# Shaping a minibinder against NusG

A methionine on a helix of NusG offers a binder a flexible, greasy side chain to settle against, with an isoleucine, a leucine and a valine extending the patch. Our target is this transcription termination/antitermination protein, from the Rhizobium/Agrobacterium group.

Target sequence: MTMQHRRNGISGEPIVIRPFAEFKQDKAINDKRIKIAHIGMAAKRIADDYPSLARWFCLRIVSGREFLVEEALKIAGVDALVPTRKGDKIMKRHRIIPAPTLPVLPGYVLVRCVPSPGAMVGLRRFERVIDVVGGAETPYRIPLKFVNKFIEKAEAGHYDHRTPDPADYHEGETVRVIDGPFASFPAKVVEVDAQRNRIKVDVNIFGRDTPVELDIAQIEKV

The starting minibinder, 85 residues long: MTEFERVLEAIFDTPDPLALLKAKAPELLRLIEEADPEEAERRYKGIANIYYYLVGGSPGDPAEIERFHAAVMEALREAARRKRQ

Predicted structure:
Amino acid sequence: MTMQHRRNGISGEPIVIRPFAEFKQDKAINDKRIKIAHIGMAAKRIADDYPSLARWFCLRIVSGREFLVEEALKIAGVDALVPTRKGDKIMKRHRIIPAPTLPVLPGYVLVRCVPSPGAMVGLRRFERVIDVVGGAETPYRIPLKFVNKFIEKAEAGHYDHRTPDPADYHEGETVRVIDGPFASFPAKVVEVDAQRNRIKVDVNIFGRDTPVELDIAQIEKV
Amino acid sequence: MTEFERVLEAIFDTPDPLALLKAKAPELLRLIEEADPEEAERRYKGIANIYYYLVGGSPGDPAEIERFHAAVMEALREAARRKRQ
């Protein structure tokens, strides 16, 4: 029962008989309220009020739209984060284009909220959000220490472009993630970009393969 | 985690948080009234924020939120009064 605009609802009096037009309007109002409530349950304000209940989640999003999704979530009042790195500077014709700012995890956005079924539905309703990592019913809750270390390393430039390290990883090889939000999960190597110190893997999270691009330093041989 | 936060966690886990929040109103009010004044204020405002979102409020307008907090508190006191009667 909404609290809004109840002329005679001072003390428990039910709304009397509703015509068909009122029924349609009530449905539209309820649908809008449910949508707003789902998004609102993921709000940063709630997580800030109850930090002991707040958890970090990872959203899989349309690759290449990370900053747009981060901004859309922030505008809607969700605590969202895309950790960044500096890519390789680009020589183009007669000048150097400065090193671009890139996501450390392309295709993903981190969010902090108090978990609830409504919050997961609300997060999935954002444009360009594909799913919550781990599935909306049992989303993967990223340990706070993994998130804090990941943010700290990104800010310190640990994932920035650097001289290629020797790498001995091959397609199909099983590895373990040792750093970032997916630390401790097994993964299978899909593609190695040794020149950029990047590696594409399929991380197994709760029985689901999750395609992730990582810094080579974030994995180790099993 | 406090007793208050455990009640909230249960409310967040239900398919119908608004219904459970209303049903738990007397317990939540007791836990607010038992807390010291600073914690009681935080608990009250936190519940008001949750209720605001659950009834379809828009996040981000402080004046609208404050009006809603007052209405939520009155509704919670009324629910508790009726349960005692």
């Amino acid at each position: 029962m909404t609290m809004q605009h109840r002329r005679n609802g001072i003390s428990g009096e039910p709304i009397v008989i509703r015509p068909f037009a009122e029924f349609k309007q009530d449905k539209a109002i309820n649908d809008k309220r449910i949508k707003i409530a789902h998004i609102g349950m993921a709000a940063k304000r709630i997580a800030d009020d109850y930090p002991s209940l707040a958890r970090w989640f990872c959203l899989r999003i349309v690759s290449g739209r990370e900053f747009l999704v981060e901004e859309a979530l922030k505008i809607a009042g969700v605590d969202a984060l895309v950790p960044t790195r500096k890519g390789d500077k680009i020589m183009k014709r007669h000048r150097i284009i400065p090193a671009p700012t890139l996501p450390v995890l392309p295709g993903y956005v981190l969010v902090r909220c108090v978990p609830s079924p409504g919050a997961m539905v609300g997060l999935r309703r954002f444009e360009r959000v594909i799913d919550v990592v781990g599935g909306a019913e049992t989303p993967y809750r990223i340990p706070l220490k993994f998130v804090n270390k990941f943010i700290e390393k990104a800010e310190a430039g640990h994932y920035d472009h650097r001289t290629p390290d020797p790498a001995d990883y091959h397609e199909g090889e099983t590895v373990r993630v040792i750093d970032g939000p997916f630390a401790s999960f097994p993964a299978k190597v899909v593609e190695v970009d040794a020149q950029r110190n990047r590696i594409k893997v399929d991380v197994n999270i709760f029985g689901r393969d999750t395609p992730v691009e990582l810094d080579i330093a974030q994995i180790e041989k099993v | 985690m406090t007793e208050f936060e455990r009640v909230l966690e249960a409310i967040f886990d239900t398919p119908d948080p608004l219904a459970l929040l209303k049903a738990k109103a007397p317990e939540l009010l007791r836990l607010i009234e038992e807390a010291d004044p600073e914690e009681a204020e935080r608990r009250y405002k936190g519940i008001a924020n949750i209720y605001y979102y659950l009834v379809g409020g828009s996040p981000g307008d402080p004046a609208e939120i404050e009006r809603f907090h007052a209405a939520v508190m009155e509704a919670l006191r009324e629910a508790a009064r009726r349960k005692r009667q």

The binder meets that methionine, Met41, and its neighbours mainly through helices 1 and 3. Each design below edits the best binder so far, the incumbent. All structures and effects on binding are computed predictions, not measured results.

## Design 1: F12M/L54Y

F12M/L54Y is predicted to leave the binder holding the target far less tightly. In the incumbent, Phe12 nestles among the target's Met41, Ile46, Leu53, Val114 and Ser116, while binder Leu54 leans on Met41. The variant cannot be placed reliably. Losing a flat ring or crowding Met41 with tyrosine could each be responsible.

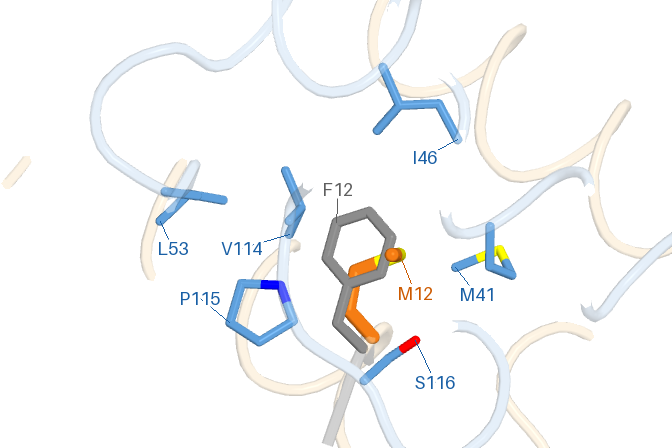
F12M overlaid on the earlier pose, with the old side chain gray, the new one orange, and target residues including Met41, Ile46 and Val114 blue. Here and below, any dashes link polar atoms that lie close in one sampled model; the description keeps to bonds found in a majority of the models.

## Design 2: F12L/N49G

The F12L/N49G variant is a worse predicted binder than the incumbent. Leucine is smaller than phenylalanine, and glycine removes the side chain with which binder Asn49 touches target Arg45 and hydrogen-bonds to target Asp49. Glycine may also loosen helix 3, but the pose is too uncertain to assign blame.

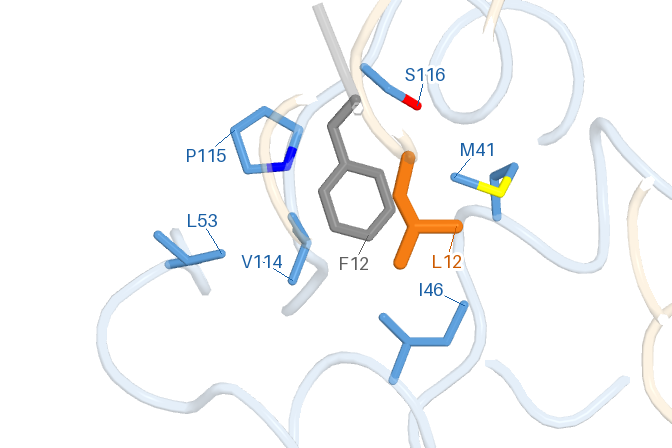
F12L overlaid on the earlier pose, beside target Met41, Ile46 and Leu53.

## Design 3: F12Y/R82N

Summed up briefly, the prediction for F12Y/R82N is far worse. Tyrosine brings a hydroxyl to a largely nonpolar patch, and asparagine may be too short to keep binder Arg82's hydrogen bond to target Ser11. No dependable pose emerges to show which matters.

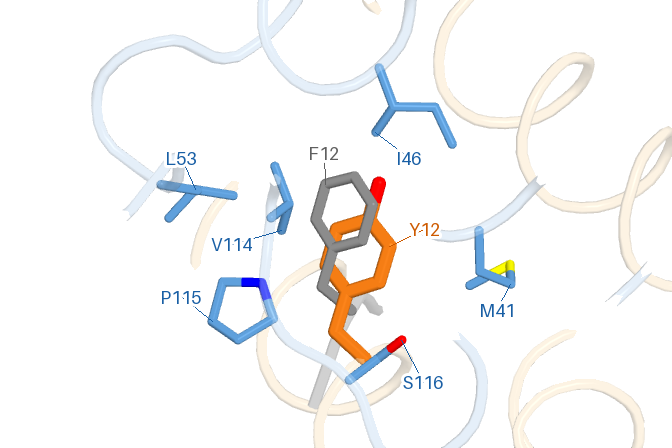
F12Y among target Met41, Ile46, Leu53 and Val114.

## Design 4: D13Q

If D13Q is introduced, the computed verdict for binding is improvement. Binder Asp13 only grazes target Pro117, whereas Gln13, in a shifted pose, hydrogen-bonds to the backbone of target Pro115. Glutamine is longer and, unlike charged aspartate, can donate a hydrogen bond to a carbonyl, which plausibly explains the gain. This design becomes the incumbent.

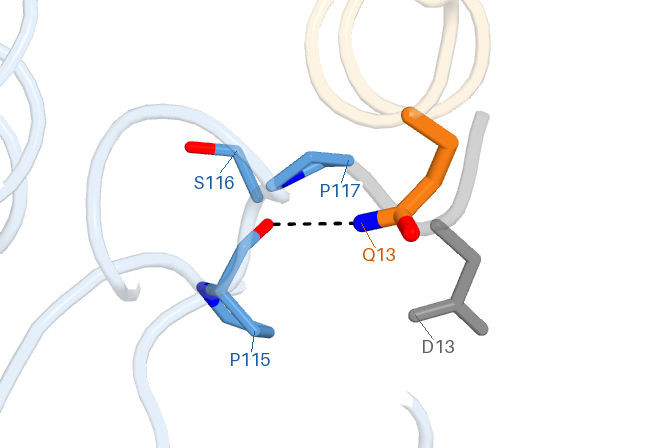
D13Q beside target Pro115, Ser116 and Pro117.

## Design 5: F12Y/K22S

With F12Y/K22S, the binder is expected to bind far worse. Its placement is unclear. Binder Lys22, on helix 2, has no lasting target contact to lose, so suspicion falls on the tyrosine shared with design 3.

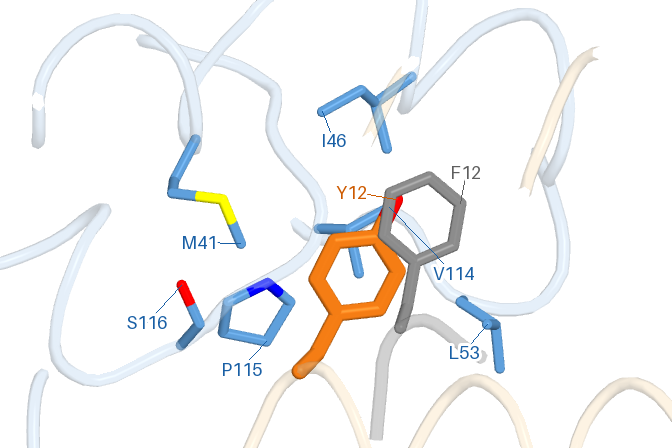
F12Y with target Met41, Ile46, Val114 and Ser116.

## Design 6: E5D

E5D leaves the modelled binder gripping less tightly. Both Glu5 and Asp5, on binder helix 1, hydrogen-bond to target Ser52, but the pose moves and binder Tyr51 meets target Phe20. Perhaps the shorter side chain keeps its bond at the expense of the overall fit. Glu5 stays.

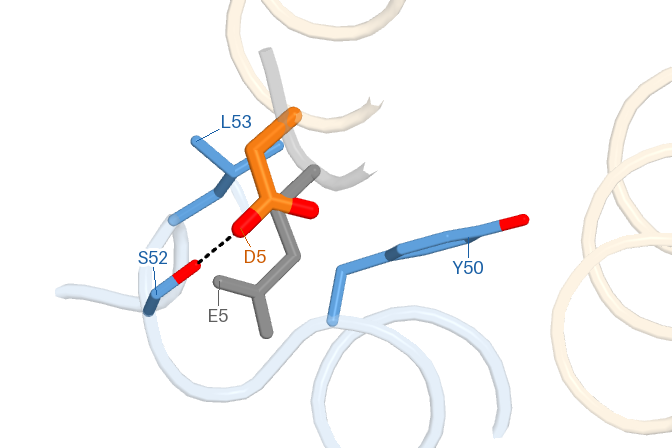
E5D next to target Tyr50, Ser52 and Leu53.

## Design 7: R82N

The R82N variant is predicted to be about as good a binder as the incumbent. Arg82, on binder helix 4, no longer engages the target consistently, and neither does asparagine. The pose adjusts, costing binder Ile47 its backbone hydrogen bond to target Tyr50. The edit is not kept, but it further implicates tyrosine in design 3.

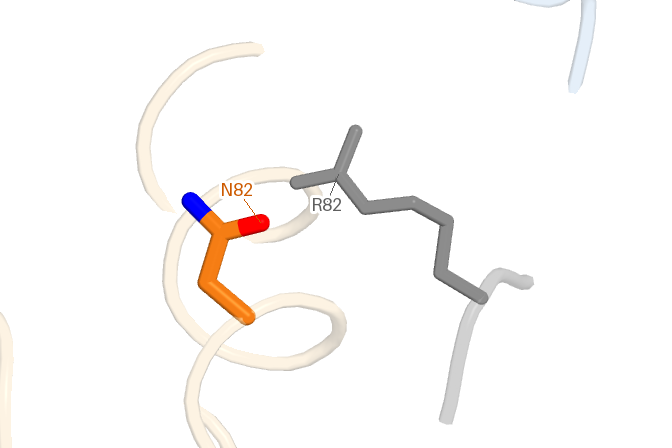
R82N with the old binder overlaid on the new pose and no target residue near enough to draw.

## Design 8: F68V

In a word, the forecast for F68V is neutral. Phe68, on binder helix 4, rests against target Phe20. The smaller valine gives up that contact as the pose shifts, suggesting that this aromatic pairing contributes little. The incumbent stands.

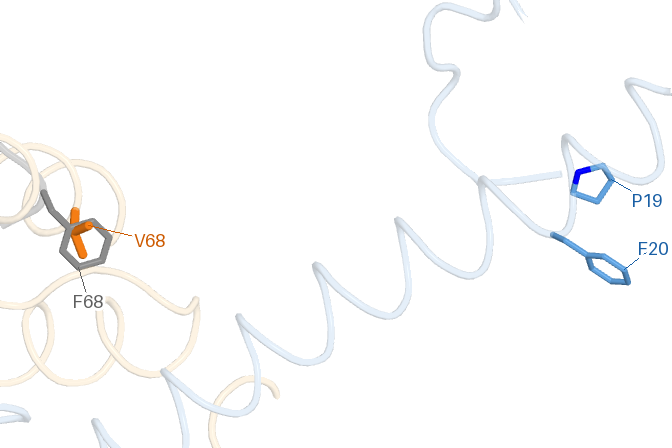
F68V near target Pro19 and Phe20.

## Design 9: T14S/L20A

With T14S/L20A, the predicted verdict is improved binding. Neither binder position, 14 in a loop or 20 in helix 2, holds a target contact before or after. The pose changes and binder Phe12 loses touch with target Leu53, so the contacts do not explain the gain. Both edits join the incumbent.

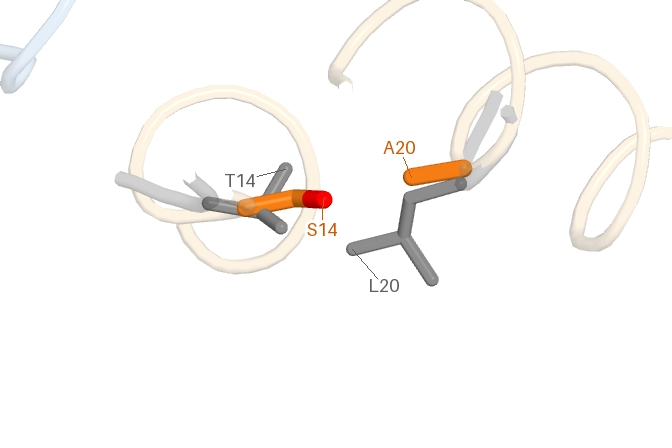
T14S/L20A with the old binder overlaid on the new pose and no target residue within drawing range.

## Design 10: G46W

If G46W is made, the binder is expected to bind far worse. Gly46, on binder helix 3, just brushes target Asp49 and Tyr50, and the variant finds no convincing pose. The likely reason is that the proteins approach too closely here to admit a bulky indole ring.

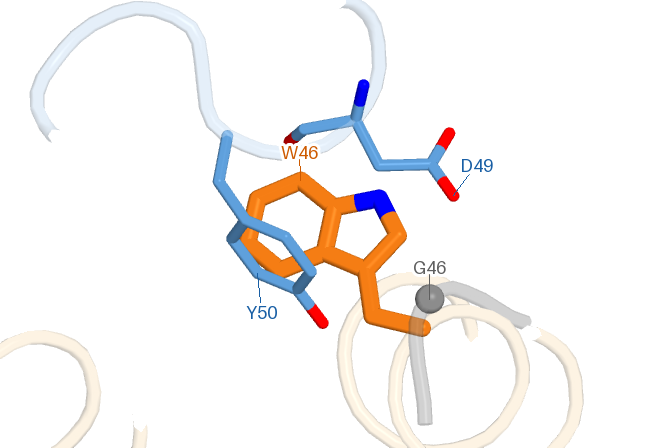
G46W overlaid on the earlier pose, by target Asp49 and Tyr50.

## Design 11: F12Y/V55A

F12Y/V55A leaves predicted binding much weaker. Binder Tyr12 touches the same target residues as Phe12: Met41, Ile46, Val114 and Ser116. On binder helix 3, Val55 skims target Arg33, while in the shifted pose binder Ala55 and Phe68 both meet target Phe20.

Every design containing F12Y has fallen far behind. Burying a hydroxyl may be costly even when the contacts survive, though that edit is never tested alone.

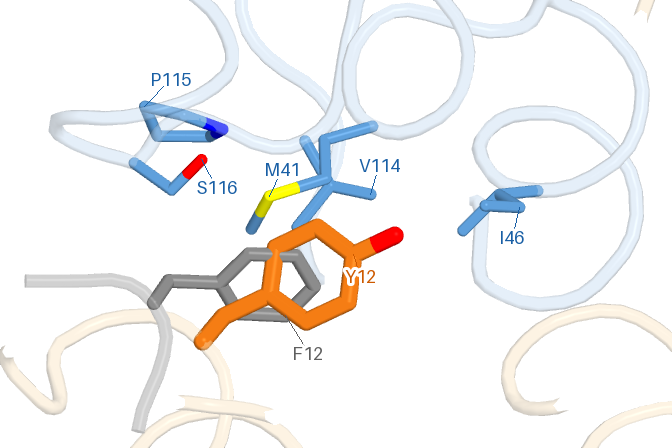
F12Y against target Met41, Ile46, Val114 and Ser116.

## Design 12: Y53W/F68E

In short, the prediction for Y53W/F68E is far better. Tyr53, on binder helix 3, lies against target Gly40, Ala43, Arg45 and Ile46. Trp53 instead covers target Ile36, Ala37, Gly40 and Met41, where the small alanine and glycine plausibly leave room for a broad ring. Binder Phe68, by now touching target Ile15, becomes a glutamate with no stable target partner.

The binder resettles, and its backbone gains hydrogen bonds from Gly56 and Ser58 to target Arg33 and from Gly57 to target His38. Binder Asn49 and Ile50 lose their packing against target Arg45 and Ile46, respectively. Neither edit is isolated, so they share the credit, and both enter the incumbent.

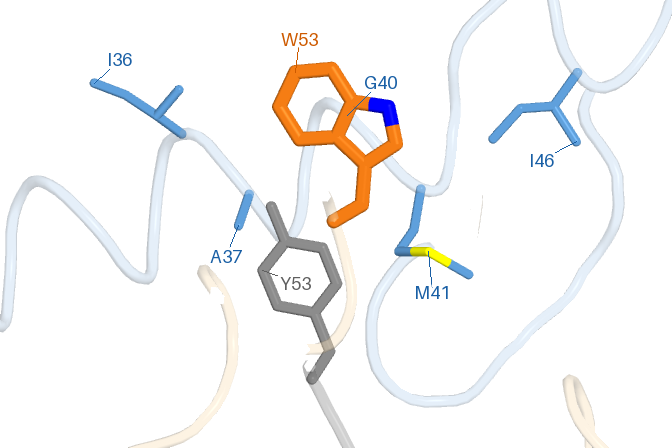
Y53W with the old binder overlaid on the new pose, beside target Ile36, Ala37, Gly40 and Met41.

## Design 13: E9Q

If E9Q is introduced, the computed verdict is essentially no change in binding. Glutamate and glutamine both lean from binder helix 1 onto target Leu53, so their similar shape seems to matter more than charge. Glu9 remains.

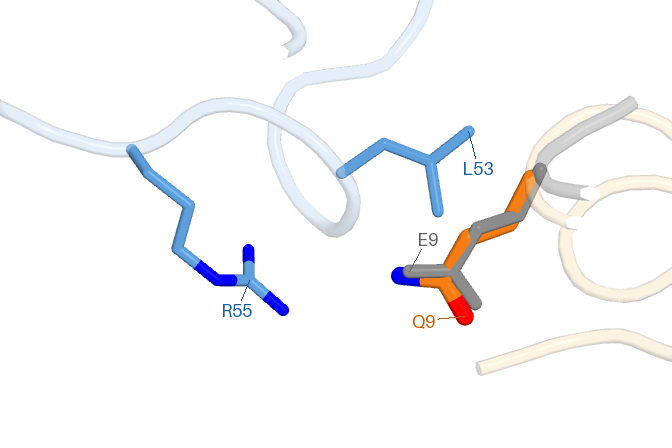
E9Q alongside target Leu53 and Arg55.

## Design 14: Y52T

Make Y52T, and the binder is predicted to bind far worse. Neither residue at this helix 3 position steadily touches the target, so the effect looks indirect.

Binder Phe4, Phe12 and Pro62 lose contact with target Tyr50, Ile46 and Arg33, respectively. Binder Met1 gains target Ser52, binder Pro17 gains target Pro117, and binder Glu9 forms a salt bridge with target Arg55, apparently without compensating. Threonine, smaller and less suited to helices, may undermine the binder's own structure.

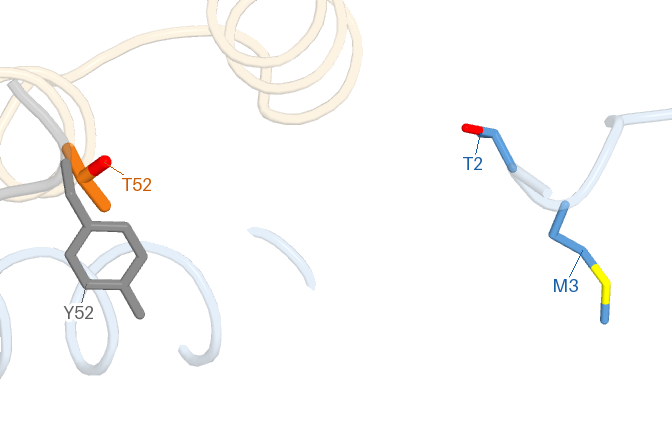
Y52T with target Thr2 and Met3.

## Design 15: Q13R/G57E

Q13R/G57E is expected to leave the binder attached far less tightly. Both edits alter hydrogen-bonding positions: binder Gln13 reaches the backbone of target Pro115, and the backbone of binder Gly57 reaches target His38. Arginine may be too long, or glutamate may crowd the end of helix 3. Without a trustworthy pose, both remain guesses.

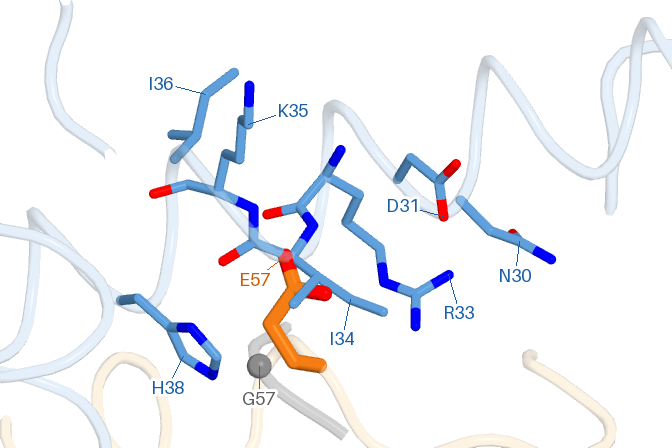
G57E overlaid on the earlier pose, near target Arg33, Ile34 and His38.

## Design 16: Y44W/W53M

The Y44W/W53M variant is a far worse predicted binder than the incumbent. Position 44, on binder helix 3, makes no persistent target contact either way. Binder Met53 keeps target Gly40 and picks up Ile46, but abandons Ile36, Ala37 and Met41.

As the pose moves, binder Ile50 meets target Tyr50, while binder Gly57 and Pro62 let go of target His38 and Arg33. Losing the broad ring is the likelier cause, although Y44W cannot be excluded.

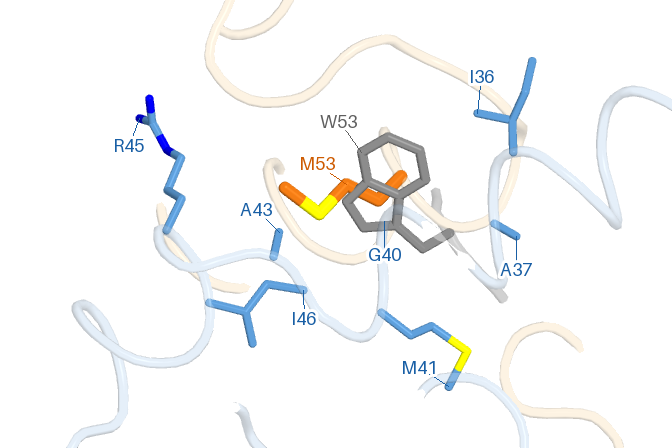
W53M among target Ile36, Ala37, Gly40, Met41 and Ile46.

## The overall best

Design 12 ranks highest, carrying D13Q/T14S/L20A/Y53W/F68E. Its interface is confidently modelled, and it is predicted to bind far better than the start.

Its sequence: MTEFERVLEAIFQSPDPLAALKAKAPELLRLIEEADPEEAERRYKGIANIYYWLVGGSPGDPAEIEREHAAVMEALREAARRKRQ

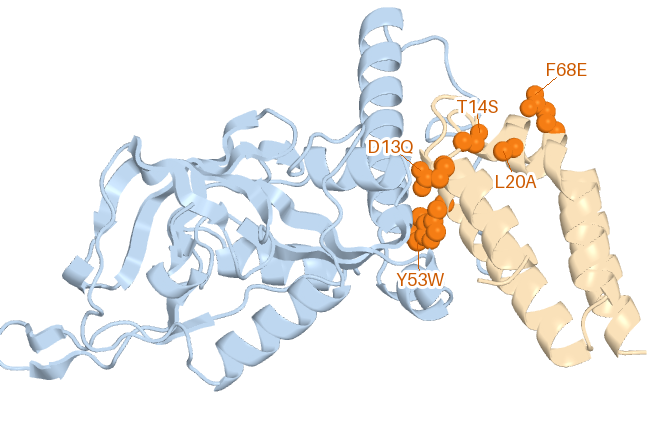
The whole final complex, with the target pale blue, the binder pale orange and side chains that differ from the start as orange spheres.

## What this target wants

On binder helix 1, the predictions favor phenylalanine at 12, against the target's Met41 patch, and glutamine at 13, donating a hydrogen bond to target Pro115. Glutamate beats aspartate at 5, while 9 accepts glutamate or glutamine. Binder Phe4 and Leu8 give target Tyr50 nonpolar partners.

On binder helix 3, they favor a broad tryptophan at 53, at least alongside Glu68, with Leu54 beside it on target Met41. The backbone of binder residues 56 to 58 should stay within reach of target Arg33 and His38.

They argue against threonine at binder position 52, even though it lacks direct contact, and against bulk at 46. Replacing binder Phe12, Gln13, Trp53 or Gly57 also looks risky, although that evidence comes from paired edits.